The surface this binder covers has two parts: a helical face near the end of the target's chain, and the strands that lie beside it. The target is a DUF1902 domain-containing protein from Oxalicibacterium, and the sequence here may be just one domain of it. The binder is an 86-residue minibinder.

Target sequence: MFIPKISIERLSPGLYGWQVSCSEEVMDRDAGDTSIADCLDHAVDVIPPNVALVEIVYCDAHMATMPVNAVRDKAMEVARQIKSLHSALVETA

Starting binder: MSKEIIVLEVEGDKVKPVNAKELSKKELLLLEKVVAVQAESAVRMFLVDVKKKPGEKELTETYPFYTKIGGKTFDIAVTITAERNN

In the starting model, the binder's first helix lies along the target from Lys74 to Thr92, while its third strand pairs with the target's backbone at Thr65. Every structure and effect below is computed: a prediction, not an assay, decides how each variant fares. Each is made from the best design so far and compared with it.

Introduced into the starting binder, Val37→Arg/Lys68→Arg produces a large loss in predicted binding. The binder's Val37 sits mid-helix against the target's Gln81, Ser84 and Leu85, and its Lys68, on the strand, rests against the target's His62. The variant cannot be placed reliably on the target. Crowding a long, charged arginine into a valine's space seems the likelier problem, but the mutations are not tested separately.

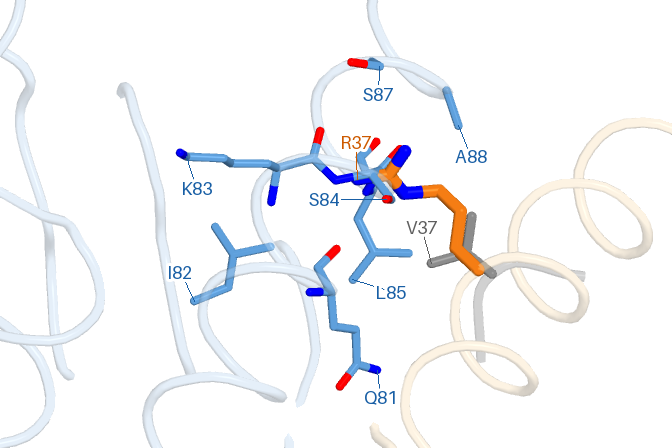
Val37→Arg, laid onto the earlier pose near the target's Gln81, Ser84 and Leu85, with the old side chain in gray, the new one in orange and target residues in blue. Here and below, any dashes link polar atoms that lie close in one sampled model; some don't hold up in repeat predictions, and the text doesn't count them.

When Phe65→Arg is introduced, predicted binding is greatly weakened. From the binder's strand, Phe65 reaches the target's Met66 and Gln81, linking the two parts of the site. With arginine there, no trustworthy pose emerges, which suggests that this junction needs a nonpolar group and cannot accommodate the charge.

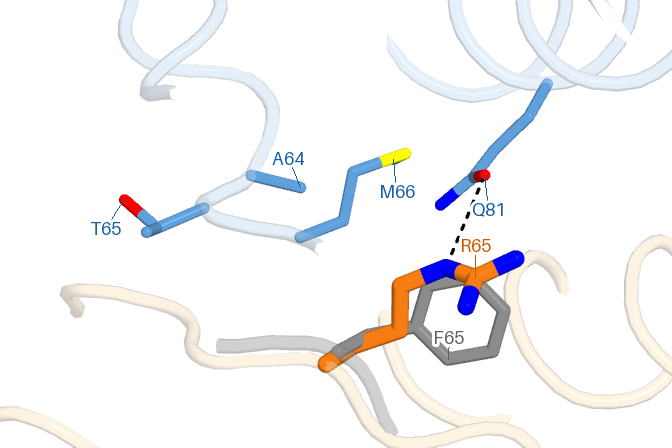
Phe65→Arg with the target's Ala64, Thr65, Met66 and Gln81.

Introducing Ser41→Thr raises the binder's predicted affinity. Serine at this helix position touches the target's Gln81 and hydrogen bonds to it. Threonine keeps the contact without the bond, and the binder's Gln38 now bonds to Gln81 instead. That rearrangement may help here, though it does not establish a general need for threonine's extra methyl group. Thr41 is carried forward.

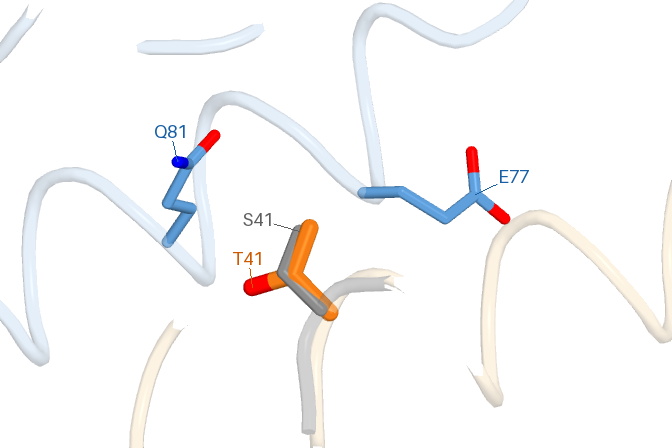
Ser41→Thr beside the target's Glu77 and Gln81.

Introduce Met45→Trp and what you get is a steep decline in predicted binding. One turn further along the binder's helix, Met45 lies against the target's Lys74 and Glu77. Tryptophan keeps those neighbours and adds the target's Met66, Ala70 and Val78. The wider contact does not explain the loss; perhaps the double ring is too bulky to fit without strain.

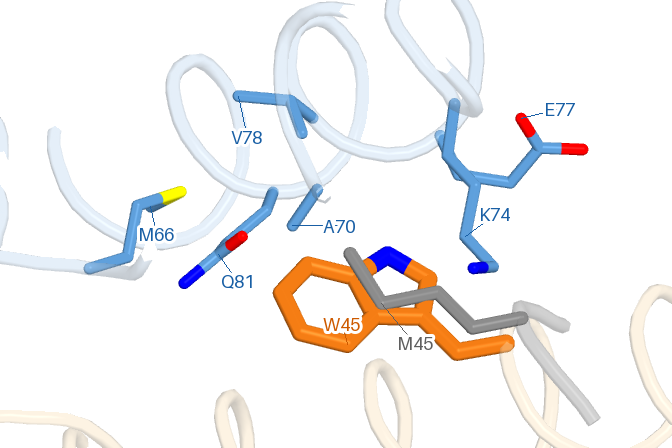
Met45→Trp among the target's Met66, Ala70, Lys74, Glu77 and Val78.

Introduced into the best design so far, Leu30→Lys produces a large loss in predicted binding. Near the start of the binder's helix, Leu30 nestles against the target's Ala88, Leu89 and Thr92. Lysine only grazes Thr92. This largely nonpolar patch probably suits a branched hydrocarbon better than a flexible chain whose charged tip favors water.

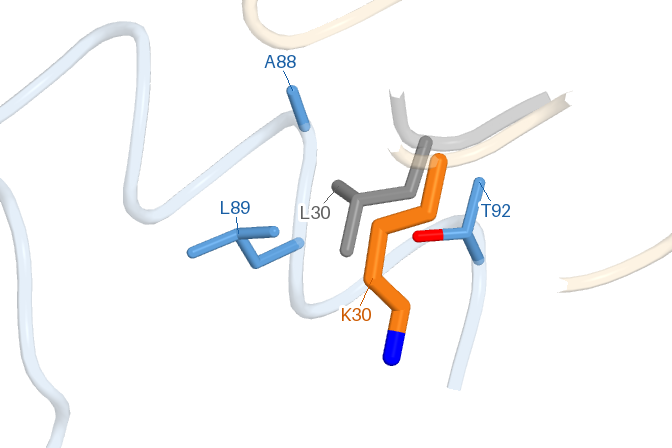
Leu30→Lys facing the target's Ala88, Leu89 and Thr92.

When Met45→Phe/Tyr66→Phe is introduced, predicted binding is improved. The binder's Phe45 keeps methionine's contacts with the target's Lys74 and Glu77 and extends to Ala70 and Val78, while the binder's Arg44 gains contact with Glu77. On the strand, Phe66 does what tyrosine did, touching the target's Leu53 and Thr65 and sharing a backbone hydrogen bond with Thr65. A single ring may fill the space at binder position 45 more comfortably than tryptophan, but neither mutation can be credited alone. Both are kept.

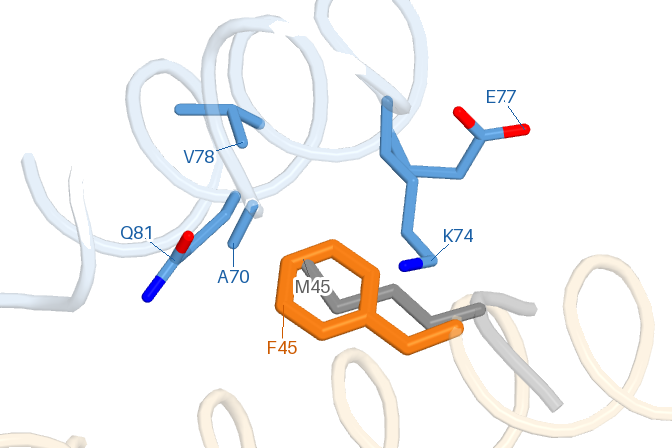
Met45→Phe with the target's Ala70, Lys74, Glu77 and Val78.

Introducing Gln38→Phe lowers the binder's predicted affinity. This helix glutamine hydrogen bonds to the target's Gln81. Phenylalanine leans against the target's Ala64, Gln81 and Leu85, but has no polar group to offer. The added surface apparently fails to repay the lost bond.

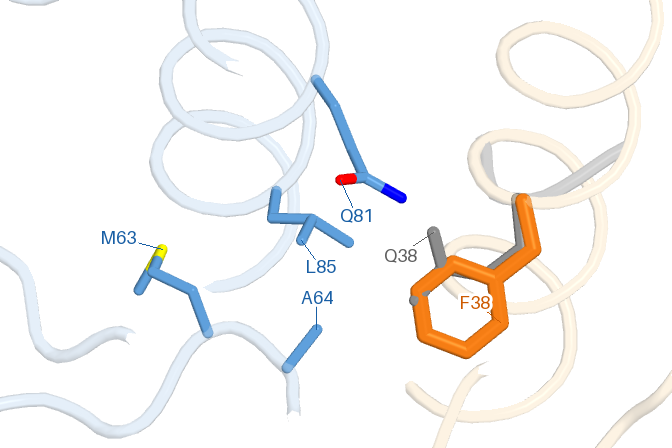
Gln38→Phe near the target's Ala64, Gln81 and Leu85.

Introduce Leu30→Lys/Pro64→Thr and the result is a sharp decline in predicted binding. Lys30 merely brushes the target's Ala88 and Leu89, and on the strand, Thr64 hardly reaches the target's Pro67, which the binder's proline rested against. The binder's Leu29 also loses the target's Thr92, and its Lys33 loses a salt bridge to the target's Glu91. That end of the helix seems to loosen. Since Leu30→Lys is already costly alone, this says little about the threonine.

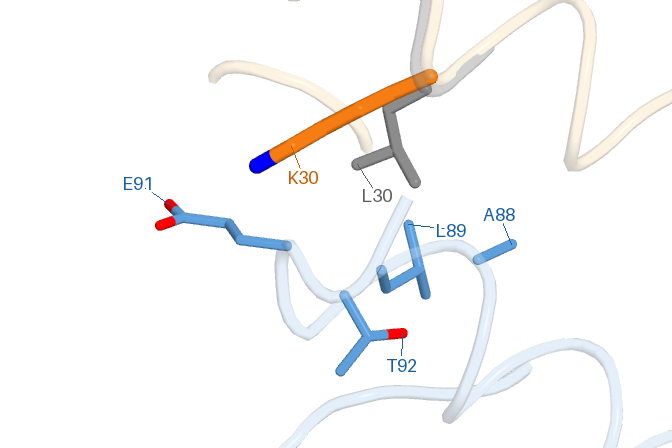
Leu30→Lys with the target's Ala88, Leu89, Glu91 and Thr92.

Introduced into the best design so far, Gly55→Glu produces no net change in predicted binding. The position lies in a binder loop, and neither residue makes lasting contact with the target, so the new charge presumably just faces water. Glycine stays.

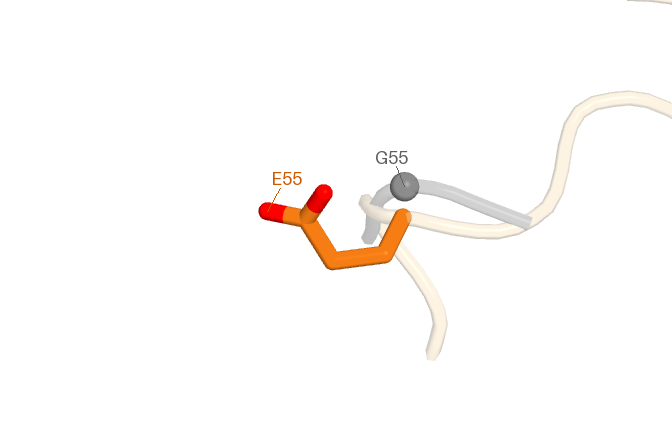
Gly55→Glu, with no target residue close enough to be drawn.

When Phe45→Glu is introduced, predicted binding is weakened. The binder's ring had covered the target's Ala70, Lys74, Glu77 and Val78. The variant adopts a different pose, in which the glutamate touches and hydrogen bonds to the target's His62. A carboxylate is probably unwelcome at the original spot, among nonpolar side chains and next to the negative charge of Glu77.

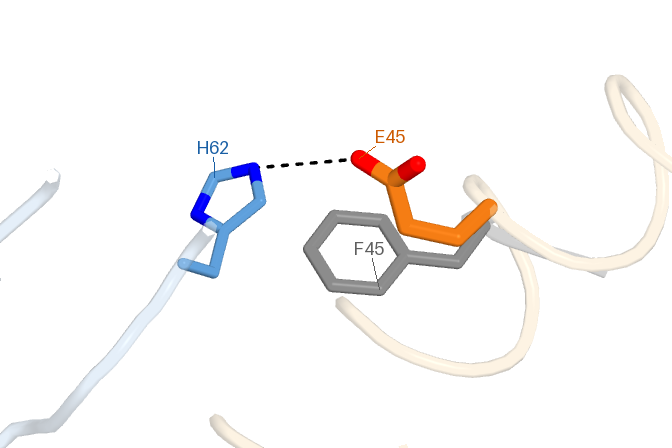
Phe45→Glu and the target's His62, with the old binder laid onto the new pose.

Introducing Gln38→Lys/Thr41→Ser greatly lowers the binder's predicted affinity. Both helix positions face the target's Gln81, the first through a hydrogen bond and the second through close contact, and the variant has no dependable pose. Because serine is present in the starting complex, suspicion falls on the lysine, which replaces a neutral amide with a charge. The pair alone cannot prove that.

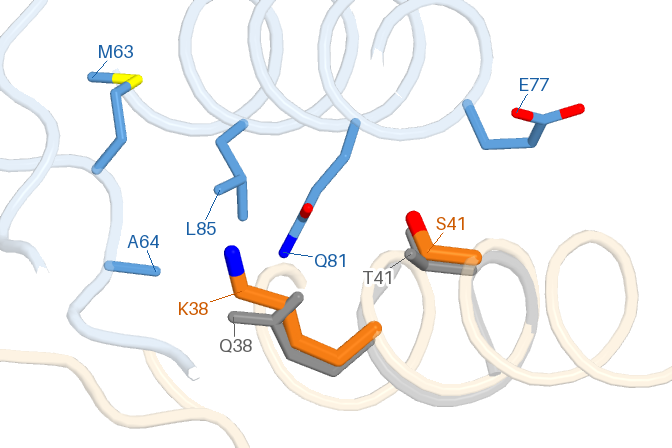
Gln38→Lys/Thr41→Ser, laid onto the earlier pose near the target's Ala64, Glu77, Gln81 and Leu85.

Introduce Phe66→Glu and you get a large decline in predicted binding. The binder's Phe66 touches the target's Leu53 and Thr65 and pairs with the Thr65 backbone. Glutamate holds no stable contact at all, and the binder's neighbouring Phe65 loses the target's Met66. Backbone hydrogen bonds are available to glutamate too, so their loss suggests that a nonpolar side chain helps keep this strand seated.

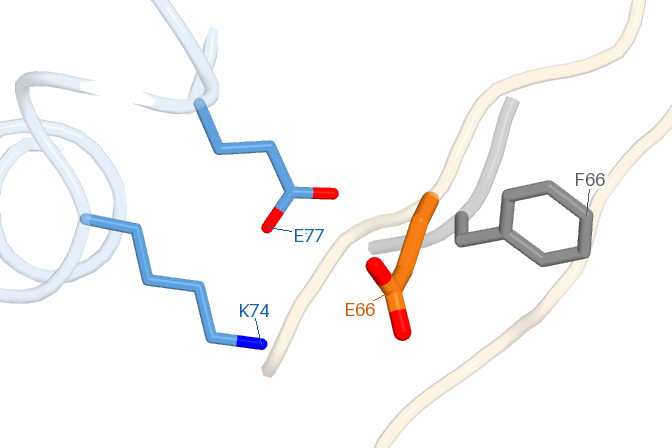
Phe66→Glu with the target's Lys74 and Glu77, the old binder laid onto the new pose.

Introduced into the best design so far, Lys33→Phe produces a large loss in predicted binding. This helix lysine does two jobs: it lies against the target's Ala88 and Thr92, and its amino group forms a salt bridge with the target's Glu91. Phenylalanine manages only the first, which points to the charge pair as an important anchor.

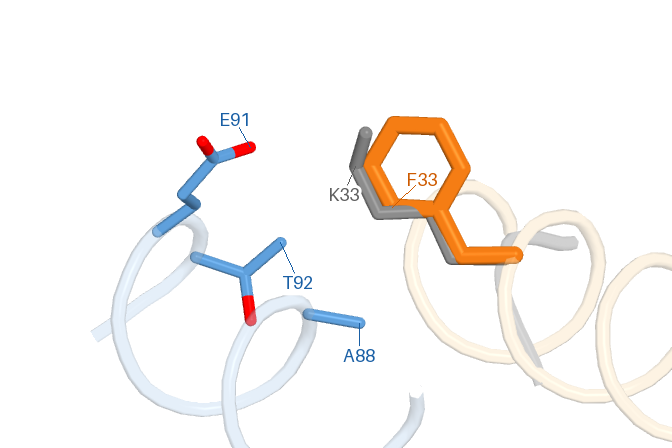
Lys33→Phe beside the target's Ala88, Glu91 and Thr92.

When Gln38→Asn is introduced, predicted binding is left essentially unchanged. Asparagine is one carbon shorter but carries the same amide, and it still hydrogen bonds to the target's Gln81. The polar group seems to matter more than the exact reach. The binder keeps its glutamine.

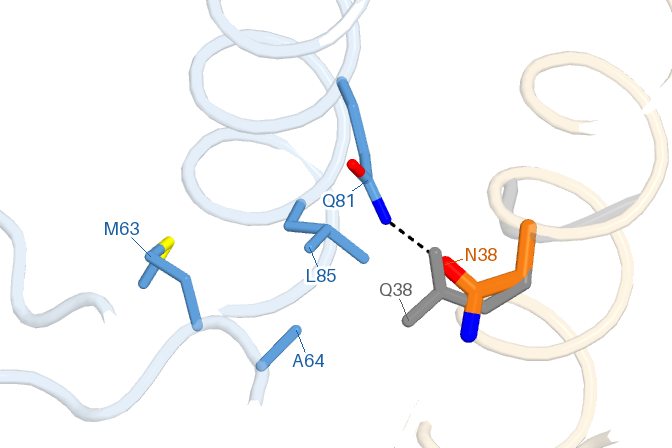
Gln38→Asn near the target's Ala64, Gln81 and Leu85.

Introducing Leu30→Lys alone, now into the binder carrying Phe45 and Phe66, lowers its predicted affinity. Lysine stays against the target's Thr92 but gives up Ala88 and Leu89. Further away, the binder's Arg44 loses the target's Glu77, and its Phe66 loses the target's Leu53. The penalty is milder than before, but again suggests that lysine covers this patch poorly.

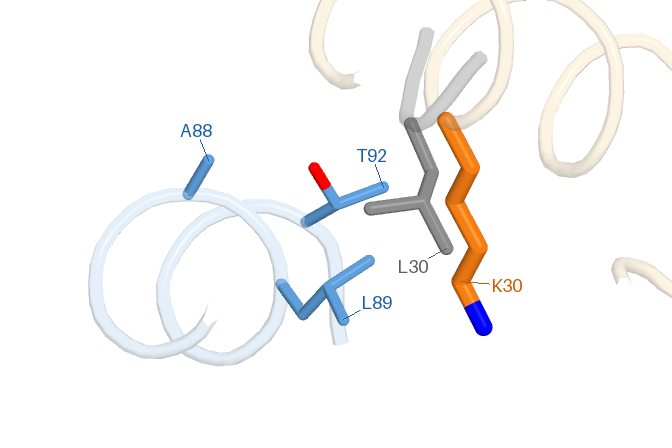
Leu30→Lys against the target's Ala88, Leu89 and Thr92.

Introduce Leu30→Ala/Gln38→Leu and what follows is a steep decline in predicted binding. Ala30 retains only the target's Thr92, and Leu38 trades the hydrogen bond to the target's Gln81 for a glancing touch. Other contacts go too: the binder's Leu29, Phe45 and Phe65 lose the target's Thr92, Ala70 and Met66, respectively. Alanine is probably too small and leucine cannot hydrogen bond through its side chain, but their shares of the loss are unknown.

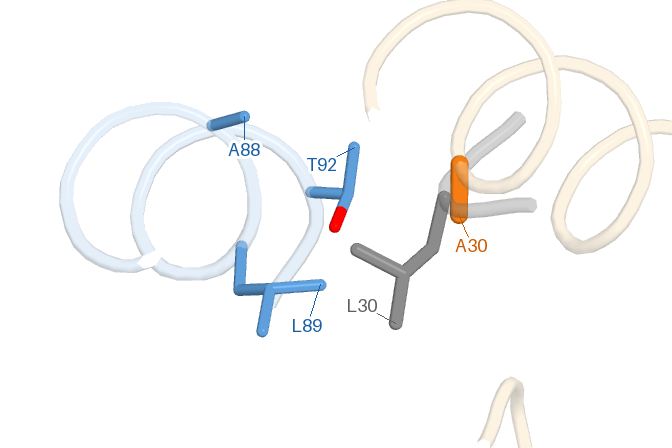
Leu30→Ala with the target's Ala88, Leu89 and Thr92.

Introduced into the best design so far, Ala20→Pro produces a gain in predicted binding. Neither residue makes persistent contact with the target from this binder loop, so the contacts offer no explanation. Proline restricts backbone motion and might steady the fold, though that is conjecture. Pro20 is carried forward.

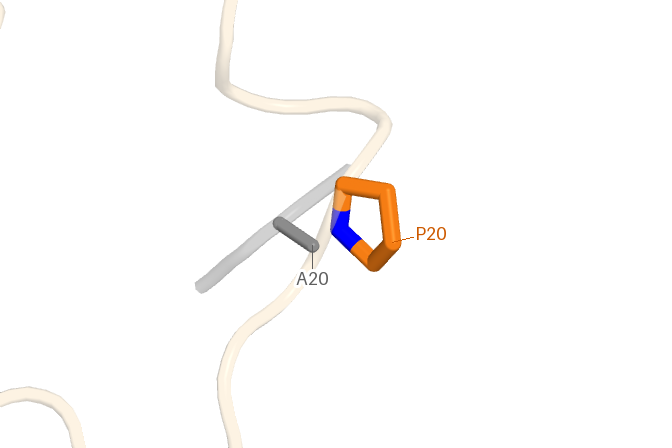
Ala20→Pro, with no target residue near enough to be drawn.

When Thr41→Ser/Phe66→Ile is introduced, predicted binding stays essentially the same. The binder's Ser41 touches the target's Gln81 and adds a hydrogen bond to it, while its Phe45 loses the target's Ala70. Ile66 preserves both the contact and the backbone bond with the target's Thr65, the only target residue that Phe66 engages in the current model. A branched nonpolar side chain therefore seems able to replace the ring, at least alongside Ser41. Neither mutation is adopted.

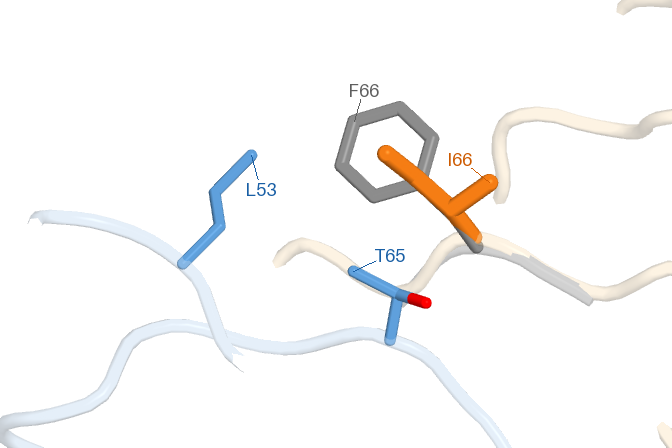
Phe66→Ile beside the target's Leu53 and Thr65.

Introducing Thr41→Ser by itself keeps the binder's predicted affinity about where it is. Serine again hydrogen bonds to the target's Gln81. The binder's Phe65 gains the target's Ala64 and Leu85, and its Thr67 bonds to the backbone of the target's Met63, while its Phe45 loses the target's Ala70. These shifts may offset one another. Threonine stays, but its early advantage seems to depend on the surrounding sequence, and lysine looks more clearly like the problem in Gln38→Lys/Thr41→Ser.

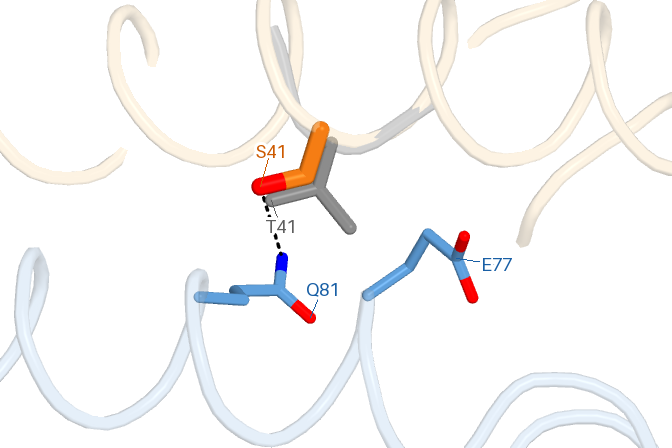
Thr41→Ser beside the target's Glu77 and Gln81.

The best design overall carries Ala20→Pro/Ser41→Thr/Met45→Phe/Tyr66→Phe. It is predicted to bind far better than the starting binder, and its interface is modelled with confidence.

Final binder: MSKEIIVLEVEGDKVKPVNPKELSKKELLLLEKVVAVQAETAVRFFLVDVKKKPGEKELTETYPFFTKIGGKTFDIAVTITAERNN

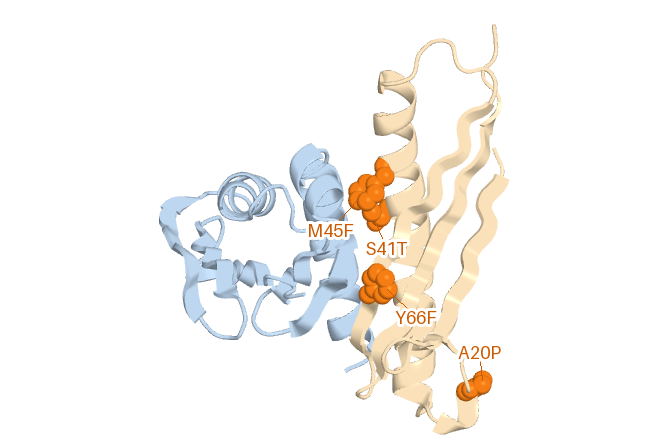
The whole final complex, with the target in pale blue, the binder in pale orange and the side chains that differ from the start as orange spheres.

Along the target's helical face, the predictions favor a mix of nonpolar cover and well-placed polar groups. They want leucine at binder position 30, over the target's Ala88, Leu89 and Thr92, and lysine at 33, paired with the target's Glu91. Around the target's Gln81, they favor an amide at binder position 38, either glutamine or asparagine, and a small hydroxyl side chain at 41, either threonine or serine. Valine remains at 37, although it is only ever changed as part of a pair. At binder position 45, the best design sets phenylalanine against the target's Ala70, Lys74, Glu77 and Val78, while tryptophan and glutamate are both disfavored.

On the binder's strand, the predictions favor phenylalanine at 65, bridging the target's Met66 and Gln81, and a hydrophobic residue at 66, with its backbone paired to the target's Thr65. The binder's Lys68 finishes that edge in the final model, engaging the target's Glu55 and His62. Away from the interface, proline is favored at binder position 20, for reasons the contacts do not reveal. The things to avoid are charges at binder positions 30, 45, 65 and 66, and nonpolar replacements that sacrifice the salt bridge at 33 or the hydrogen bond at 38, even when they touch more of the target.